# A nanobody against elongation factor 1-beta

The starting design is a 124-residue nanobody that rests its CDR1 and CDR2 loops on the β-strands of elongation factor 1-beta from TACK group archaea, while CDR3 reaches toward a helix. All structures and outcomes here are predictions, and real binding may differ.

Target sequence: MSKVLIRIRILPTETSVDLKELASRISTALKGIADVIRTVEEPIAFGLSALIVDLVMDEREGGTYDIEQTLSSVDGIGELDIVRVSLLSGA

Starting nanobody: QVQLQESGGGLVQTGGSLRLSCKASGRTSSIFEMAWSRQAPGKQREFVASIILKYDILYYSGSVKGRFTVSRDNAKETVYLQMNDLKPEDSAVYYCAAGTTGPFSYLDWEYGYWGRGTQVTVSS

Numbering is sequential along each chain. Target I37 is the hub, surrounded by binder F32, I52, Y55, I57 and P103. Binder K54 and Y55 make polar contacts with target D35, and binder Y59 hydrogen-bonds to target D54. At the helix, binder F104 meets target S27, while binder W109 and E110 meet target K20.

Each trial swaps binder residues in the incumbent, the best design so far.

## The strands around target I37

Does Y55G do anything to binding? Yes, it is predicted to weaken it greatly. This CDR2 tyrosine lies against target K3, D35, I37 and V56 and hydrogen-bonds to D35. With glycine, the binder cannot be placed reliably, probably because both the ring's broad surface and its hydroxyl are gone.

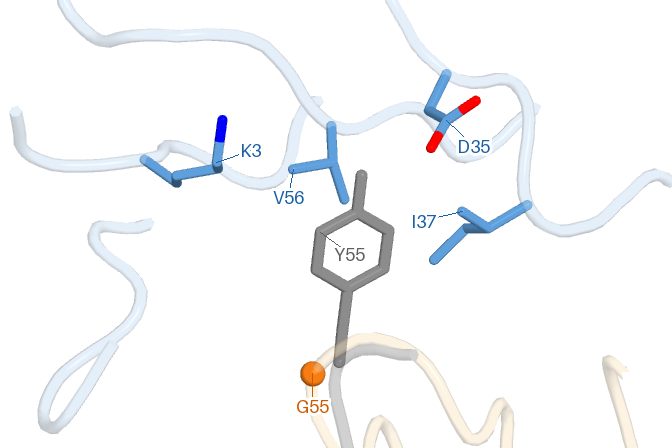
Y55G beside target K3, D35, I37 and V56, with the old side chain gray, the new orange and the target blue. These views use one predicted model apiece and draw its polar contacts as dashes; the text goes by what most predictions agree on, which may be fewer bonds.

Is predicted binding lower or higher after P103I and Y106D? Essentially the same. In CDR3, position 103 moves from target V36 and I37 to S27, and position 106 trades a glancing contact with target T39 for a salt bridge to R38. The binder shifts without benefit, so the incumbent stays.

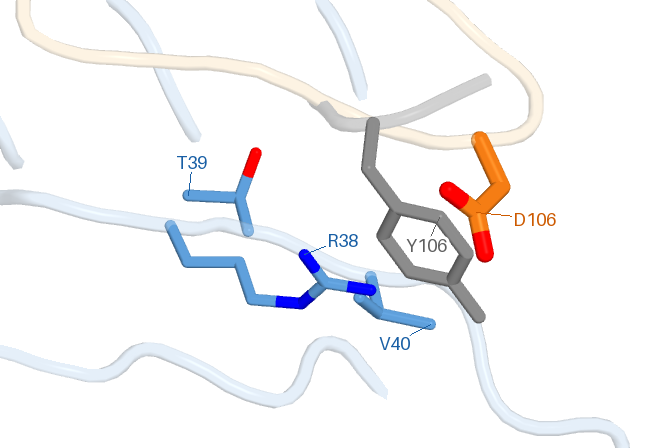
Y106D near target R38, T39 and V40.

Does pairing P103I with I57V give looser or tighter binding? Tighter, by prediction, and both swaps carry forward. The smaller valine in CDR2 still touches target I37 and L88, while I103 gives up proline's contacts and finds no lasting partner. The contacts don't explain the gain, and neither swap is tested alone.

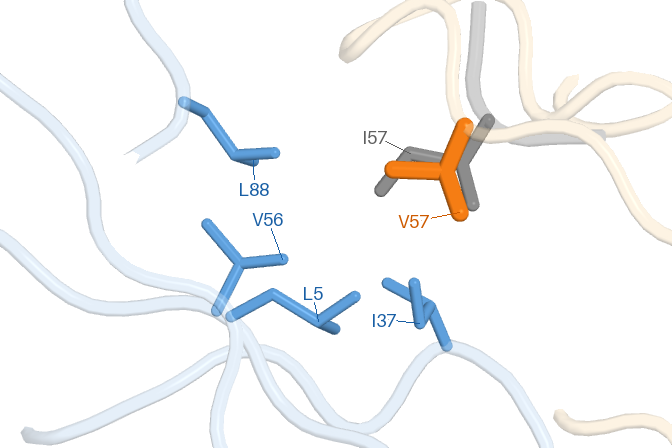
I57V among target L5, I37, V56 and L88.

## Target K20 and the strand aspartates

Does E110N in CDR3 affect binding? Yes, it strengthens predicted binding and joins the incumbent. The glutamate's salt bridge to target K20 disappears, and asparagine forms nothing stable in its place. Meanwhile, binder I103 replaces F104 against target S27. Perhaps the loop settles better without that charge pair.

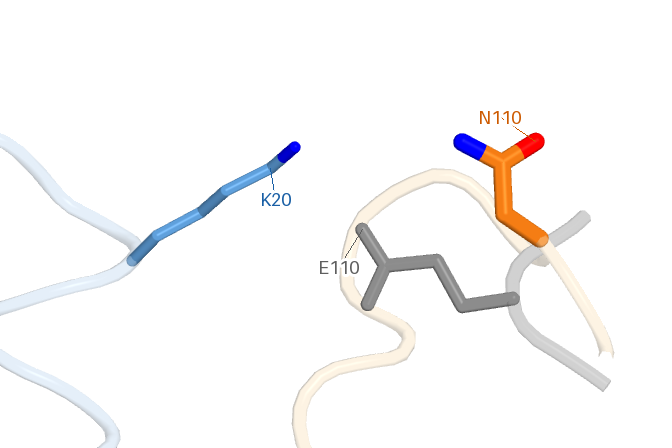
E110N near target K20.

Is affinity lower or higher after Y59W? Much lower, as computed. This CDR2 tyrosine leans on target R38 and D54 and hydrogen-bonds to the aspartate. Tryptophan is bulkier and lacks the hydroxyl, and either difference could explain why the variant finds no convincing placement.

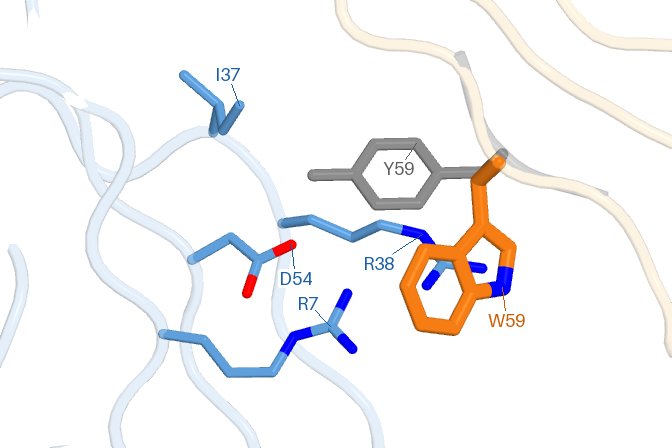
Y59W on the earlier pose, beside target R7, I37, R38 and D54.

Does L107D make the binder hold less or more tightly? The modelled hold is about equal. In the incumbent, this CDR3 leucine covers target L19, K20 and A23 on the helix. Aspartate leaves that patch, and binder D108 loses its salt bridge to K20, suggesting these contacts add little overall.

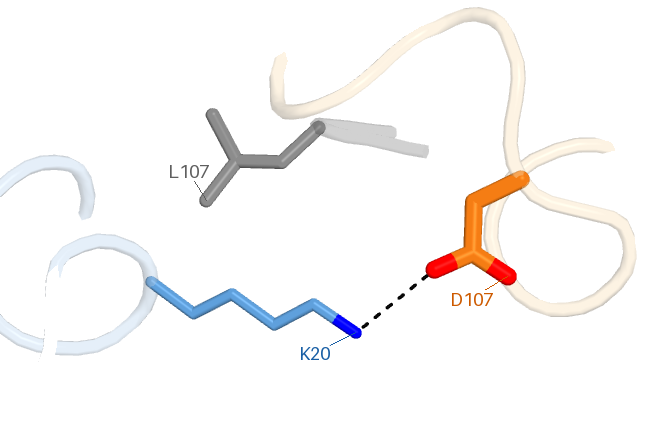
L107D near target K20.

Does Y55L change binding? Yes, predicted binding falls sharply, with no dependable placement of the binder. Leucine could offer a nonpolar surface to target I37 and V56, but cannot reproduce tyrosine's hydrogen bond to target D35. Together with the glycine result, this suggests the site needs the flat ring, the hydroxyl or both.

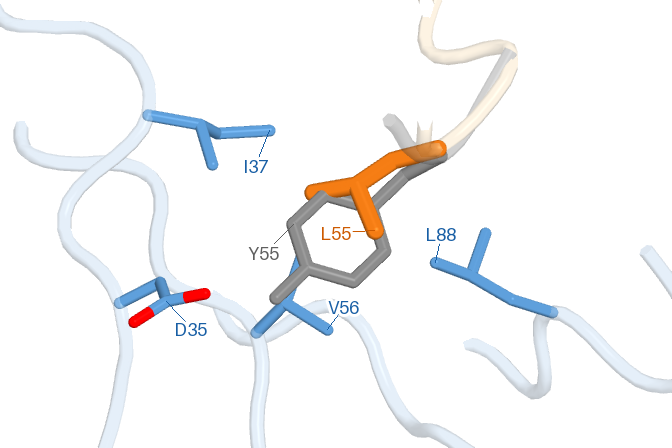
Y55L on the earlier pose, beside target D35, I37, V56 and L88.

## Target R38 and its surroundings

Is binding weaker or stronger after Y106E? Neither, in the prediction. Where tyrosine only grazes target T39, glutamate lies against R38 and V40 and forms a salt bridge with the arginine. Binder S50 also gains a hydrogen bond to R38. However, binder I103 and L107 lose helix contacts, which may cancel the benefit.

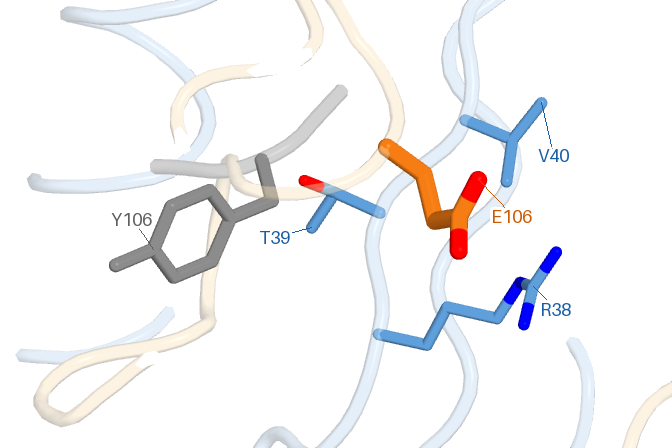
Y106E beside target R38, T39 and V40.

Does D56G in CDR2 loosen or tighten the grip? It is expected to stay about the same. Neither residue holds the target consistently. Elsewhere, binder G102 and F104 gain backbone hydrogen bonds to the backbone of target T39, while contacts with target S27, L19 and K20 fade, apparently another even trade.

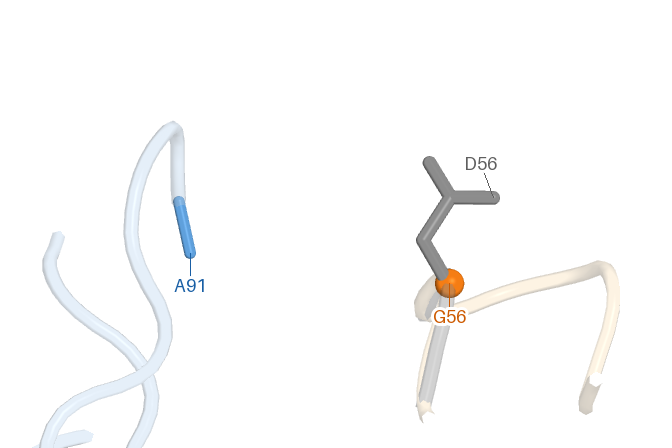
D56G near target A91.

Do F32V and Y59W together affect binding? Yes, they are predicted to weaken it severely. Binder F32 in CDR1 normally touches target I37, and Y59 holds target R38 and D54, but this variant has no trustworthy pose. Y59W is very damaging alone, so the cost of shrinking F32 remains unknown.

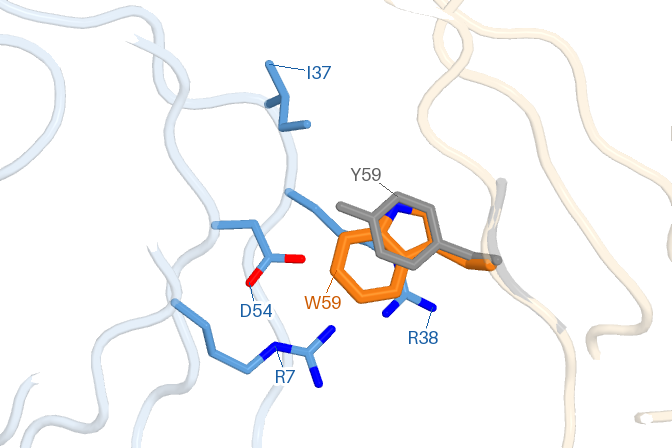
Y59W on the earlier pose, with target R7, I37, R38 and D54.

## CDR3 between helix and strand

Is computed affinity lower or higher after G112D? Essentially unchanged. Position 112 has no regular target partner before or after, which probably leaves room for a charge. Binder Y106 picks up target R38 as binder L107 slips off target L19 and K20.

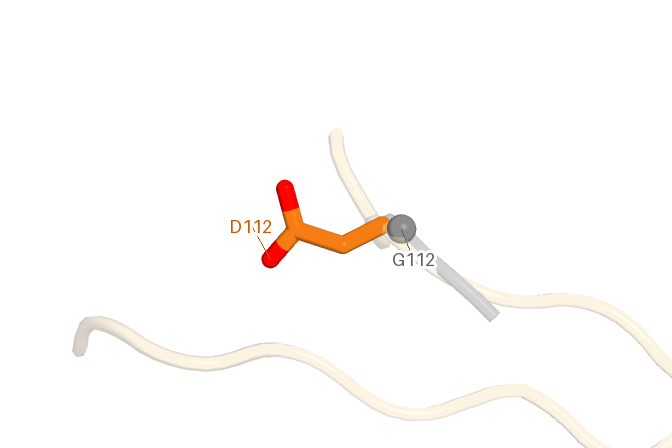
G112D, with no target residue close enough to draw.

Does the F104G variant bind less or more tightly? About equally, by prediction. The ring has no stable target contact in the incumbent, so there seems little to lose. Glycine makes a backbone hydrogen bond to target T39, while binder L107 lets go of target L19.

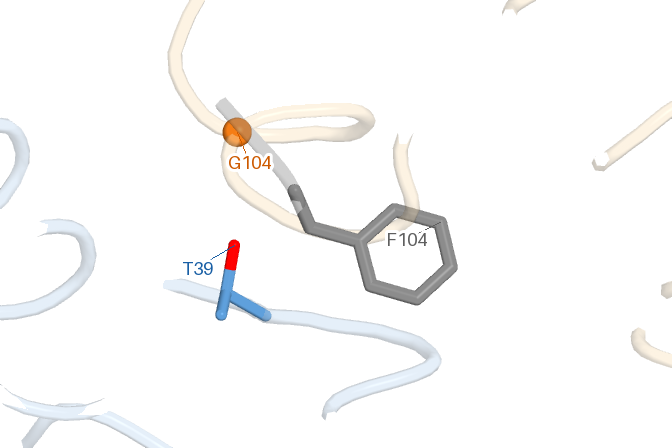
F104G beside target T39.

Does combining F104G with S105I do anything? Not really, the predicted effect is neutral. Glycine again bonds to target T39, and isoleucine, replacing an unengaged serine, merely brushes target I37, R38 and T39, likely burying little surface. Binder D108 loses its bridge to target K20.

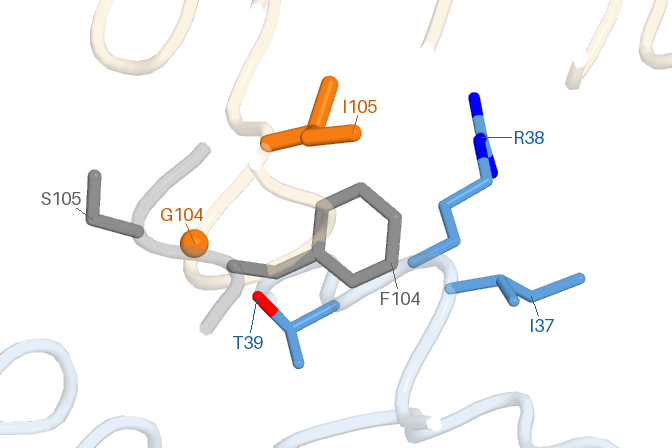
F104G and S105I near target I37, R38 and T39.

Is binding weaker or stronger with S105I and G112D? Much the same, as modelled. This time isoleucine settles against target A23, a suitable nonpolar partner, while D112 stays unengaged. Losing the bridge from binder D108 to target K20 may offset the new contact.

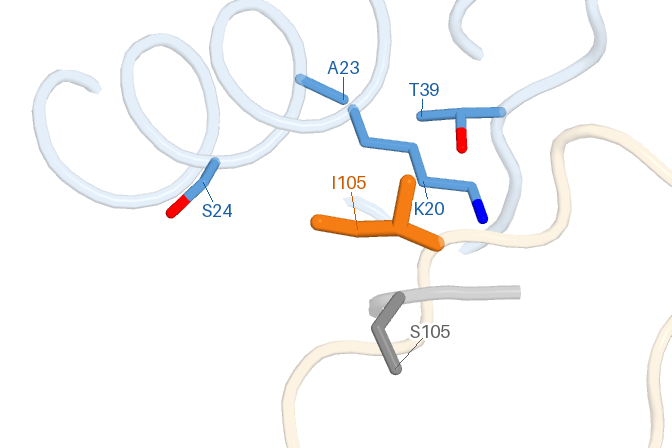
S105I near target K20, A23, S24 and T39.

Does L107S loosen or tighten the hold? Predicted binding is about equal. The small, polar serine gives up leucine's contacts with target L19, K20 and A23, and binder D108 again parts from K20. As with aspartate here, the helix patch looks dispensable.

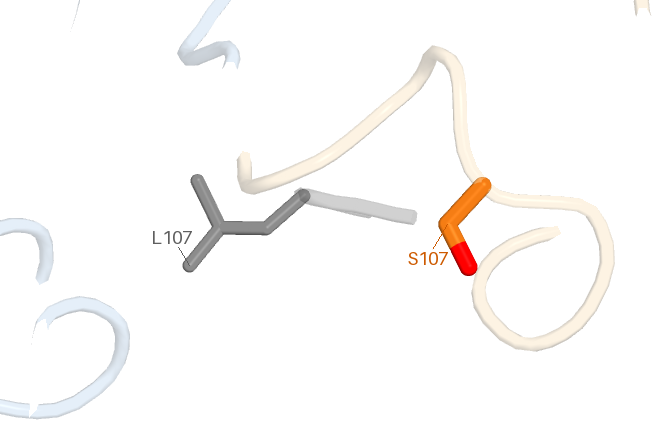
L107S, with no target residue close enough to draw.

Does F104D alter binding? Not appreciably, in the prediction, although the binder shifts. Like phenylalanine, aspartate has no settled partner. Binder Y106 takes over target L19 and K20 from L107, binder S105 hydrogen-bonds to the target T39 backbone, and binder I103 leaves target S27. The loop seems able to substitute one contact for another.

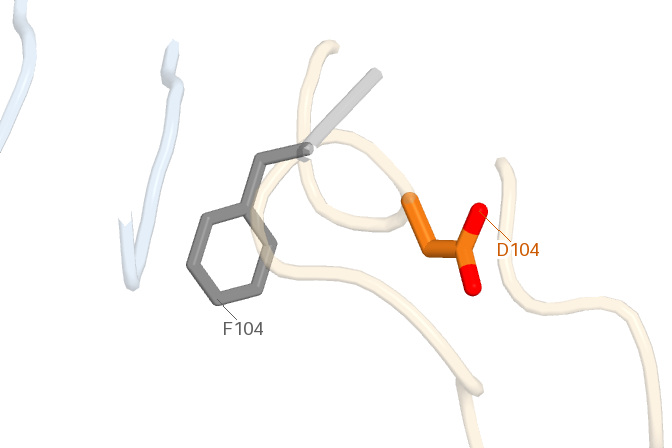
F104D, with no target residue close enough to draw.

## Nonpolar contacts across CDR2 and CDR3

Is affinity lower or higher after I52M and W109D? Far lower, as computed. Position 52 moves from target I37 to R38, and aspartate fails to replace the tryptophan that now rests on R38 in the incumbent. The binder shifts, losing contacts with target S27, L19 and K20. Lost packing on the strand is a plausible cause, but the two swaps cannot be separated.

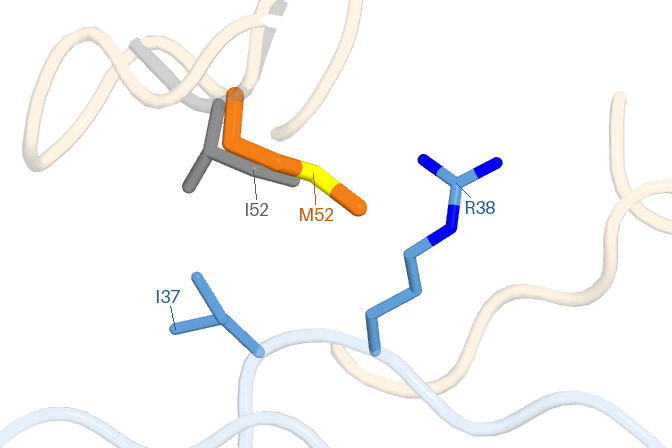
I52M beside target I37 and R38.

Do F104E and L107D together give looser or tighter binding? Much looser, by prediction. Glutamate only skims target T39, aspartate abandons the helix, and the binder shifts. Binder I103 leaves target S27, and even the salt bridge from binder K54 to target D35 breaks. L107D alone is tolerated, so the cause is presumably F104E or the pairing, perhaps through excess charge in an already acidic loop.

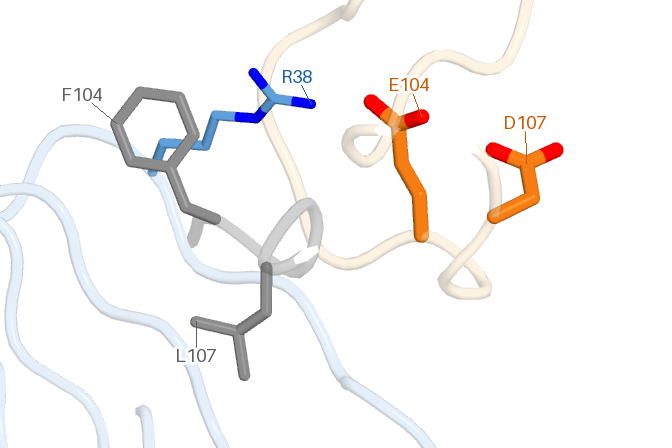
L107D and F104E near target R38.

Do I103A and L107A change binding? Not really, they are predicted to be neutral. A103 no longer reaches target S27, and A107 exchanges the helix patch for a faint touch on target T39. Binder D108 also loses target K20. Once more, large side chains against the helix appear optional.

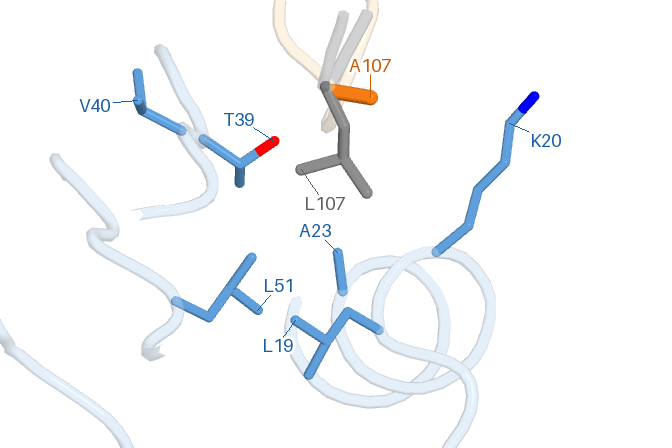
L107A among target L19, K20, A23, T39, V40 and L51.

## The whole interface

The best design carries I57V, P103I and E110N. It is predicted to bind better than the start, with moderate confidence in its modelled interface.

Final nanobody: QVQLQESGGGLVQTGGSLRLSCKASGRTSSIFEMAWSRQAPGKQREFVASIILKYDVLYYSGSVKGRFTVSRDNAKETVYLQMNDLKPEDSAVYYCAAGTTGIFSYLDWNYGYWGRGTQVTVSS

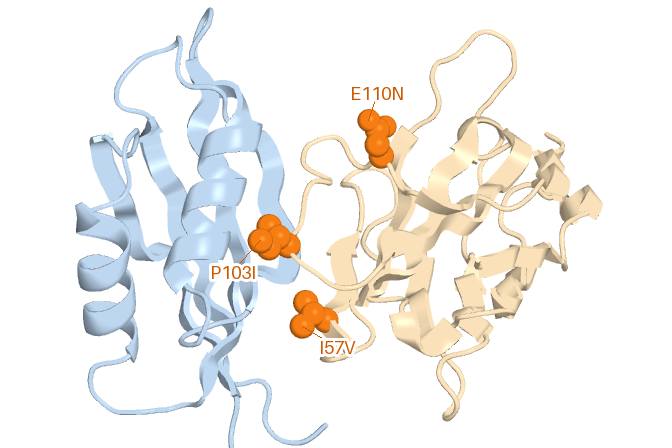
The final complex, with the target pale blue, the binder pale orange and changed side chains as orange spheres.

The predictions favor a binder anchored on the target's strands by two tyrosines, Y55 and Y59, each offering a ring and a hydrogen bond to an aspartate, target D35 and D54 respectively. The favored design also surrounds target I37 with nonpolar F32, I52 and V57, pairs K54 with target D35 and lays W109 against target R38, though their separate contributions are untested.

CDR3 has more freedom. Neutral asparagine is preferred to glutamate at 110, while positions 103 to 107 accept varied side chains, and new salt bridges to target R38 bring no net predicted gain. The changes to avoid are replacing either anchoring tyrosine, combining I52M with W109D, and combining F104E with L107D.